Minibinder design against a Cohnella LytTR family regulator

The target was the LytTR family transcriptional regulator DNA-binding domain-containing protein from Cohnella.

Target sequence (possibly a single domain): MNQPVTRDRNNNSEVIMMDMEDVLYIQTEDGAVVFHTPEGSFYPLIPSLSMYAKHTEALGFEKLDRTNLVNMKKVKEFDLKHGLVYFEEQISSNSRSQSAIVAFMNIGKLKEMIMTWIERNTK

Starting minibinder: MEEEESEEEEEEEYLRELRRRALKVVKRRLARRLANGLINPESAPEVFETERSMVKQFLRSLAALQ

The two are predicted to dock like this:
Amino acid sequence: MNQPVTRDRNNNSEVIMMDMEDVLYIQTEDGAVVFHTPEGSFYPLIPSLSMYAKHTEALGFEKLDRTNLVNMKKVKEFDLKHGLVYFEEQISSNSRSQSAIVAFMNIGKLKEMIMTWIERNTK
Amino acid sequence: MEEEESEEEEEEEYLRELRRRALKVVKRRLARRLANGLINPESAPEVFETERSMVKQFLRSLAALQ
Repeated sequence: MNQPVTRDRNNNSEVIMMDMEDVLYIQTEDGAVVFHTPEGSFYPLIPSLSMYAKHTEALGFEKLDRTNLVNMKKVKEFDLKHGLVYFEEQISSNSRSQSAIVAFMNIGKLKEMIMTWIERNTK
Repeated sequence: MEEEESEEEEEEEYLRELRRRALKVVKRRLARRLANGLINPESAPEVFETERSMVKQFLRSLAALQ
């Protein structure tokens, strides 16, 4: 699914089409909706997390926190203690690899689903 | 049957409202970028049609997923 985005938080740059399969996670940040990819941050033309929640479920996106949508096809590790999922296998706690939040109150409900995806994604 | 028709009508109305909202964003973006000197005024109609086409393509893909 391709959708219109810009590279500018203020939505002033040229619109490009981006493939949702390249997105690691969507996050609400300081009033903006941000698409995080391995190539950087992009900003949807229509900044509505609830709209994307409705339409990306079929693509494997799941809400792990009130403010995110996470592409579960891309999740590689789960740090249960700190409530974080990662999109690359972690070697060190000093790694700057991207992560998304799992809401503390929902970890118990989400753990089995998250681990099932990770097992599928990592062999 | 009656519930099925009601849900389809709600989905169509949602997509129409989303289209209206998206086109409003495109128009506001164009006006803002023109006012800030980010678009050549002679290019404005082409920029608008390009962005409108992208929105239309996106909304068609959403409808296909439903």

All structures and outcomes below are computed predictions, not experimental measurements.

Design 1. Val25Thr/Leu62Pro/Leu65Met altered both binder helices. Val25, in the first, lay against target Leu45; in the second, Leu62 touched target Met1 and His55, and Leu65 touched Met1. The modelled interface deteriorated, and the starting design stayed. The variant could not be placed reliably. Helix disruption by proline is a plausible cause, though it was not isolated.

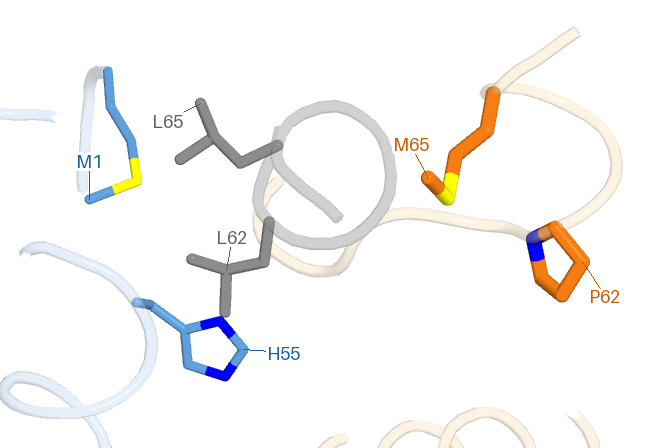
Leu62Pro/Leu65Met overlaid on the earlier pose near target Met1 and His55, with old side chains gray, new ones orange and target residues blue. Here and below, any dashes link polar atoms that lie close in one sampled model; the text counts only contacts that most of the models share.

Design 2. Ala22Glu/Val26Met/Arg32Lys changed the first helix, where Ala22 met target Ile46, Val26 grazed target Leu45, and Arg32 hydrogen-bonded to the target's Asn10–Asn12 loop. Predicted affinity was far lower, and the changes were dropped. No dependable pose emerged, but a charged glutamate may have suited the hydrophobic Ile46 poorly.

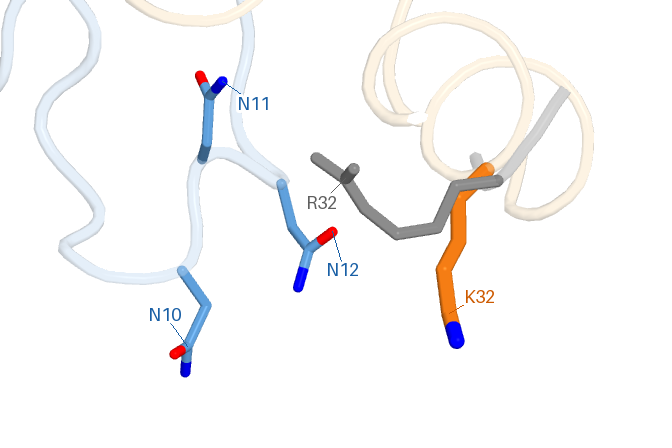
Arg32Lys overlaid on the earlier pose beside target Asn10, Asn11 and Asn12.

Design 3. Arg32Thr/Leu62Ile replaced the arginine bonded to that asparagine loop and the leucine against target Met1 and His55. Predicted affinity was essentially unchanged, so the starting design remained. Thr32 only brushed Asn12, Ile62 kept His55 alone, and binder Glu11 lost its salt bridge to target Lys54. Arg32's hydrogen bonds apparently mattered less than the structure suggested.

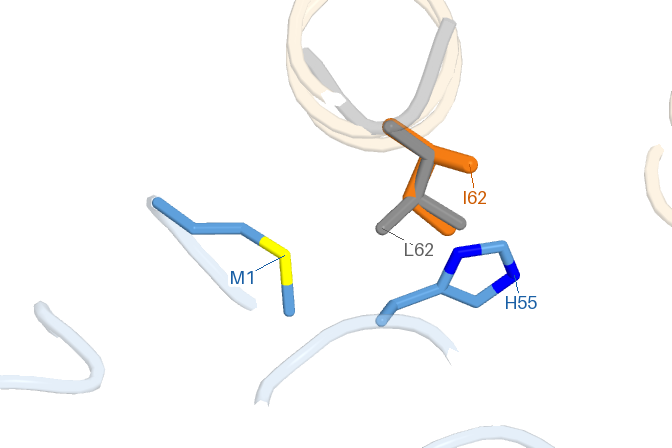
Leu62Ile with target Met1 and His55.

Design 4. Gln57Glu/Phe58Met changed neighbours in the second helix. Gln57 rested on target Met17, while Phe58 sat among target Met1, Gln3, Pro4, Ile46, Met51 and Tyr52. The modelled interface improved, making this the best design so far. Glu57 retained Met17 and added a hydrogen bond to target Asn2; Met58 touched only Gln3, Pro4 and Ile46. The new bond, an easier fit for flexible methionine, or both may have helped.

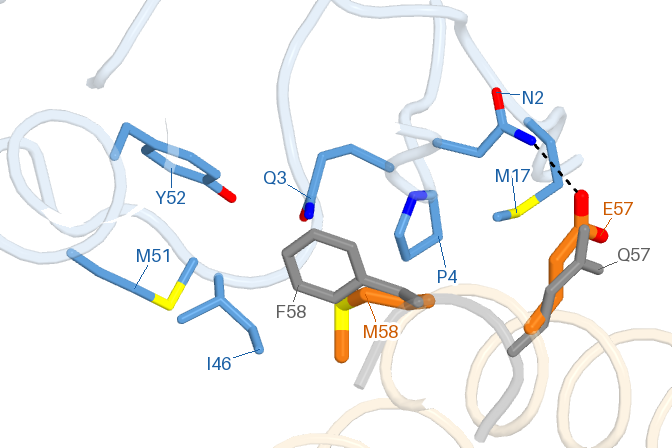
Gln57Glu/Phe58Met among target Asn2, Gln3, Pro4, Met17, Ile46, Met51 and Tyr52.

Design 5. Leu18Trp/Leu62Phe put aromatic rings in place of Leu18, which touched target Met51, and Leu62, which touched target Met1 and His55. The variant was a comparable predicted binder and was not kept. Trp18 reached target Ile46, Ser48 and Met51, and Phe62 added target Gln3, Met51 and Tyr52. Binder Val25 also gained Ile46, and binder Ser61 hydrogen-bonded to Gln3. These extra contacts brought no evident benefit.

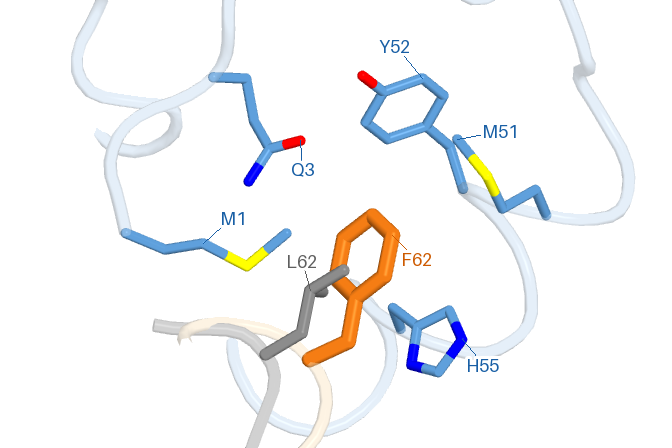
Leu62Phe with target Met1, Gln3, Met51, Tyr52 and His55.

Design 6. Arg21Phe/Arg33Tyr/Leu62His replaced Arg21, which skimmed target Ile46; Arg33, which lay on target Asn12 and bonded to its backbone; and Leu62, beside target Met1 and His55. The modelled interface deteriorated sharply, leaving design 4 in place. The binding pose was uncertain. Losing arginine at the polar loop or placing polar histidine against Met1 could have contributed.

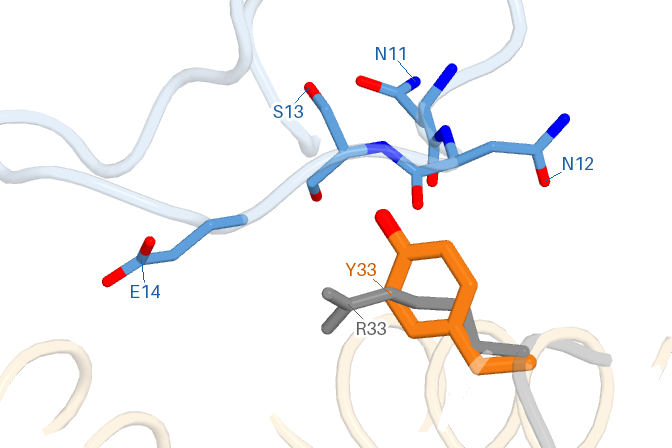
Arg33Tyr overlaid on the earlier pose beside target Asn11, Asn12, Ser13 and Glu14.

Design 7. Ala22Gly removed the methyl group that rested on target Ile46. The result was a poorer predicted binder, without a trustworthy pose, and alanine stayed. Glycine probably both gave up a small hydrophobic contact and destabilised the first helix.

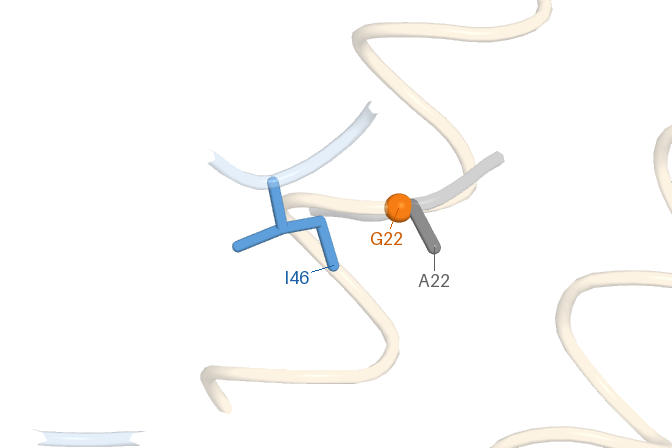
Ala22Gly with target Ile46.

Design 8. Leu62Met changed only the residue against target Met1 and His55. Predicted affinity was higher, and this became the best design so far. Met62 kept both partners and reached target Met51. Nearby, binder Ser61 bonded to the backbone of target Asn2, and binder Leu65 met target Leu59. Since Phe62 had also reached Met51, the advantage may have come from a flexible, unbranched chain letting the helix settle.

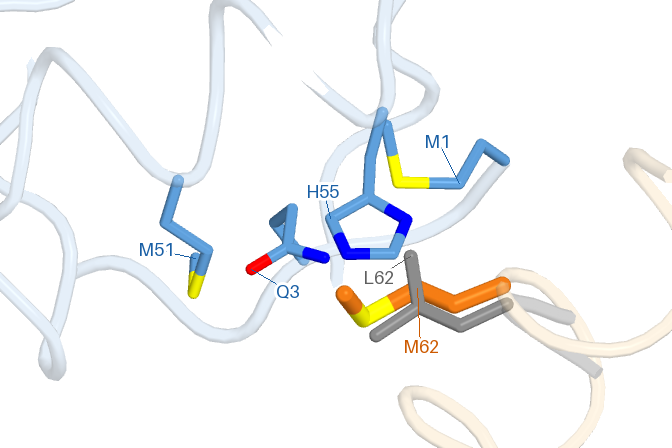
Leu62Met with target Met1, Gln3, Met51 and His55.

Design 9. Tyr14Glu replaced a first-helix ring that leaned on target His55. The modelled interface improved, and the change was carried forward. Glu14 lay along target Lys54 and formed a salt bridge with it, while binder Ser61 gained packing against target Asn2. Charge pairing with the lysine was the likely benefit.

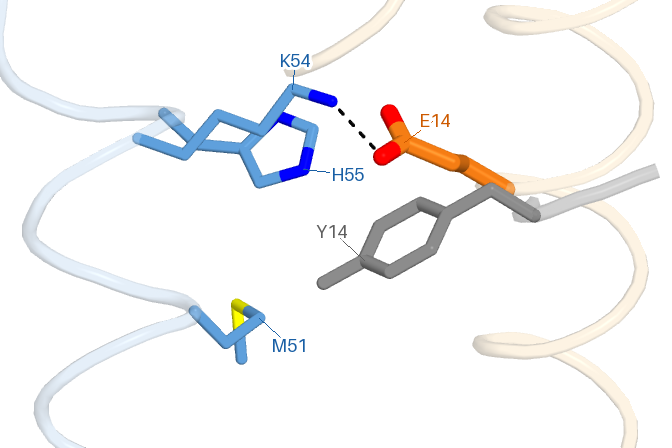
Tyr14Glu with target Met51, Lys54 and His55.

Design 10. Glu14Gln/Arg21Lys/Met54Trp altered the partner of target Lys54, an arginine then touching target Ile46, and a second-helix methionine on target Val15 and Met17. Predicted affinity was much lower, so design 9 stood. Gln14 traded the salt bridge for a hydrogen bond, and Lys21 made no lasting contact. Trp54 kept the methionine's partners, but binder Glu51 lost Val15. The missing charge or crowding by tryptophan may have been responsible.

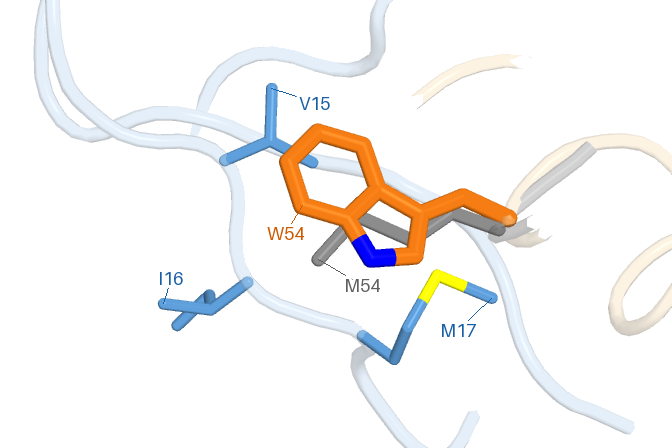
Met54Trp with target Val15, Ile16 and Met17.

Design 11. Glu14Pro/Ala22Gly/Glu57Asn changed the residues facing target Lys54, Ile46, and Asn2 and Met17, respectively. This was a far poorer predicted binder and was discarded. Asn57 preserved the glutamate's contacts, but Pro14 no longer engaged the target and Gly22 hardly reached Ile46. Proline and glycine probably weakened the first helix, adding to the cost of the lost salt bridge.

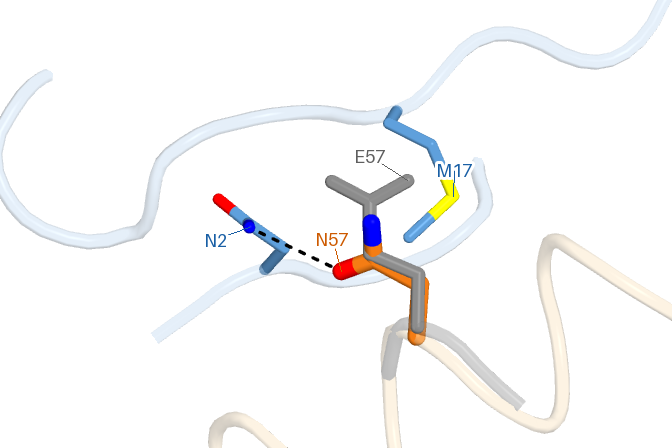
Glu57Asn with target Asn2 and Met17.

Design 12. Val26Ile/Arg32Gln/Glu51Lys replaced Val26, at the edge of target Leu45; Arg32, bonded to the asparagine loop; and Glu51, against target Val15. The modelled interface deteriorated badly, and none of the changes was retained. With no reliable pose, the cause was unclear. Threonine had been tolerated at 32, so suspicion fell more on the charge reversal at 51 or the added bulk at 26.

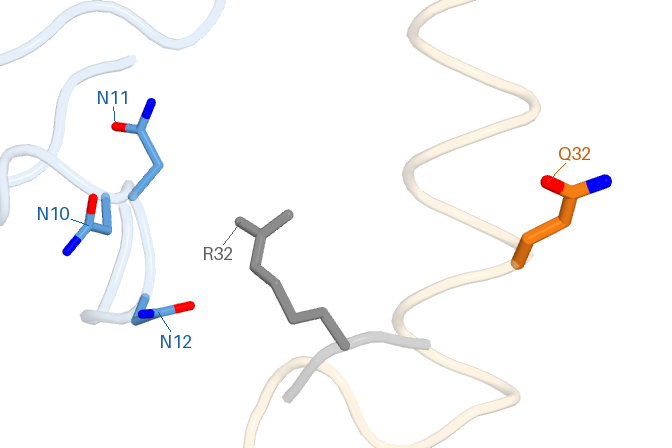
Arg32Gln overlaid on the earlier pose beside target Asn10, Asn11 and Asn12.

Design 13. Leu18Ile/Met54Ala/Gln66Leu changed Leu18, against target Ile46 and Met51; Met54, on target Val15 and Met17; and the terminal Gln66, by then without a stable partner. The variant was a better predicted binder and became the best design so far. Ile18 touched Met51 and target His55, Ala54 only grazed target Pro4, Val15 and Met17, and Leu66 remained unengaged. Binder Arg29 gained packing against target Asn11. Less bulk at 54 may have eased the fit, but no change could be credited alone.

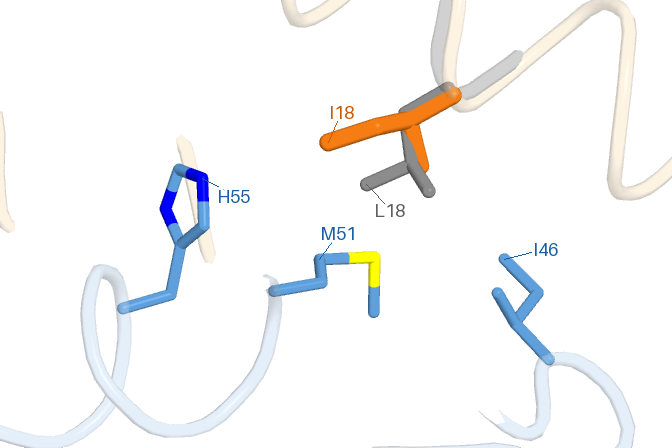
Leu18Ile with target Ile46, Met51 and His55.

Design 14. Met58Thr/Ser61Tyr altered the second helix, where Met58 contacted target Gln3, Pro4 and Ile46, and Ser61 nestled against target Met1 and Asn2, bonding to the latter's backbone. Predicted affinity was far lower, and design 13 stayed. The pose could not be established. Threonine may have underfilled the methionine's site, and tyrosine may have crowded the target's N-terminal strand.

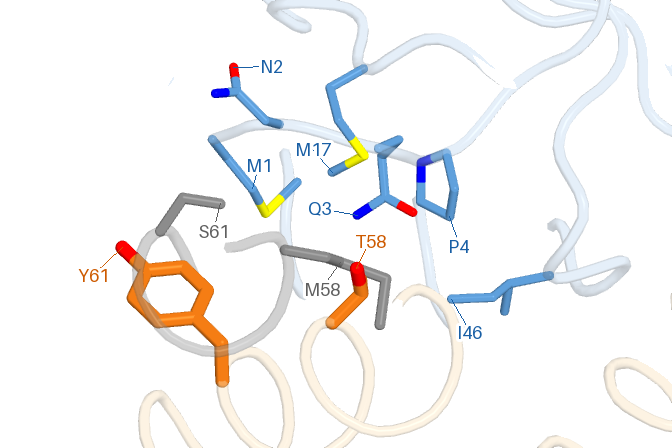
Met58Thr/Ser61Tyr with target Met1, Asn2, Gln3, Pro4, Met17 and Ile46.

Design 15. Val25Leu/Arg32Thr/Leu38Asn replaced Val25 on target Leu45, Arg32 at the asparagine loop, and Leu38, a binder loop residue on target Asn12. The modelled interface held roughly level, and the changes were not adopted. Leu25 added target Ile46, and Asn38 hydrogen-bonded to Asn12. Thr32 made no persistent contact, binder Arg29 lost Leu45, and binder Arg33 lost its backbone bond to Asn12. Gains and losses may have cancelled.

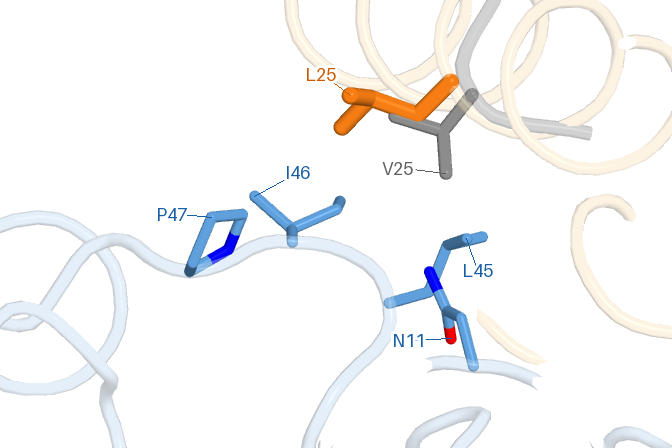
Val25Leu with target Asn11, Leu45, Ile46 and Pro47.

Design 16. Arg20Glu/Arg21Gln changed first-helix arginines that had no consistent target contact in the best design so far. Predicted affinity hardly moved, and the arginines stayed. Glu20 remained free and Gln21 just brushed target Ile46, as expected for peripheral positions.

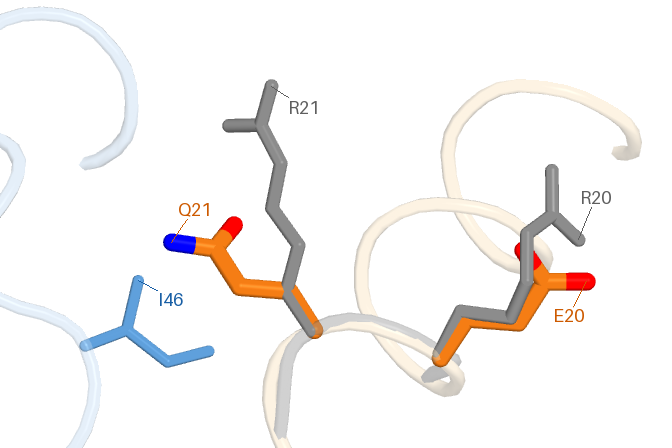
Arg20Glu/Arg21Gln with target Ile46.

Design 17. Glu14Lys/Arg33His replaced Glu14, which paired with target Lys54 and now also hydrogen-bonded to target His55, and Arg33, which held target Asn12. The variant was a much poorer predicted binder, with no credible pose, and was rejected. Lys14 probably repelled Lys54, though the shorter histidine at 33 may have shared the blame.

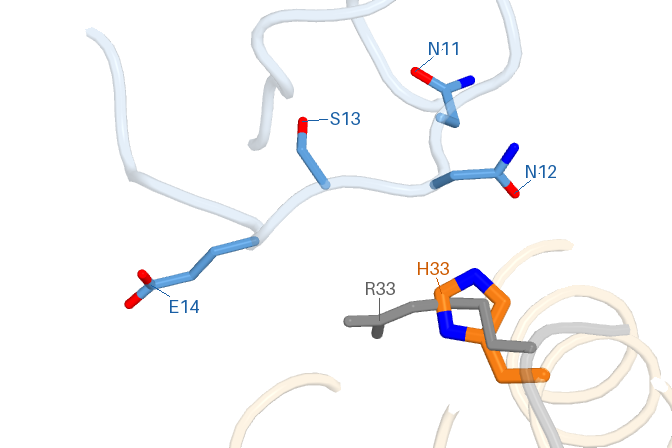
Arg33His overlaid on the earlier pose beside target Asn11, Asn12, Ser13 and Glu14.

Design 13 was the best overall, carrying Tyr14Glu/Leu18Ile/Met54Ala/Gln57Glu/Phe58Met/Leu62Met/Gln66Leu. It was a far better predicted binder than the start, with a confidently modelled interface.

Final sequence: MEEEESEEEEEEEELREIRRRALKVVKRRLARRLANGLINPESAPEVFETERSAVKEMLRSMAALL

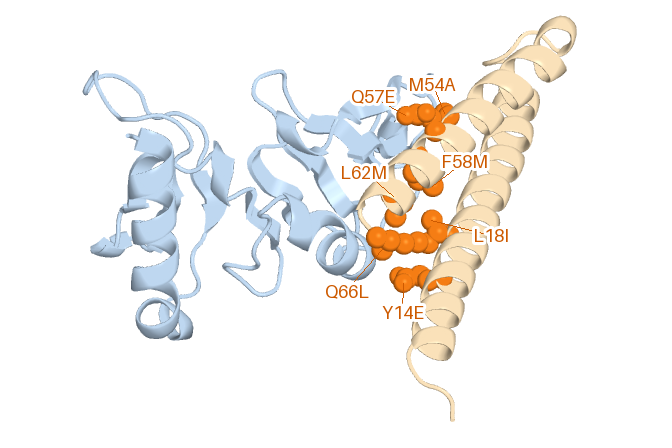
The final complex, with the target pale blue, the binder pale orange and side chains differing from the start shown as orange spheres.

The predictions favor a binder with two intact helices covering the target's hydrophobic patches and polar edges. The clearest preferences, each supported by a single change, were glutamate at binder position 14 opposite target Lys54, alanine over glycine at 22 against target Ile46, and methionine at 62 beside target Met1 and His55.

Support elsewhere came from combined changes or modelled contacts. Hydrophobic residues suited binder positions 18 (against target Met51), 25 (Leu45), 58 (Pro4 and Ile46) and 65 (Met1 and Leu59). Binder Glu57 and the small Ser61 hydrogen-bonded to target Asn2, Glu51 rested on target Val15, and alanine sufficed at 54. Binder Arg29 and Arg33 engaged the asparagine loop and appear worth keeping, whereas Arg32 could give way to threonine and positions 20 and 21 accepted polar replacements.

The predictions argue against proline or glycine within the helices and against losing the negative charge at 14. More tentatively, they disfavor bulky rings at 54 and 61, charge at 22, lysine at 51 and polar residues at 58 and 62. Larger side chains that merely added contacts gave no predicted advantage.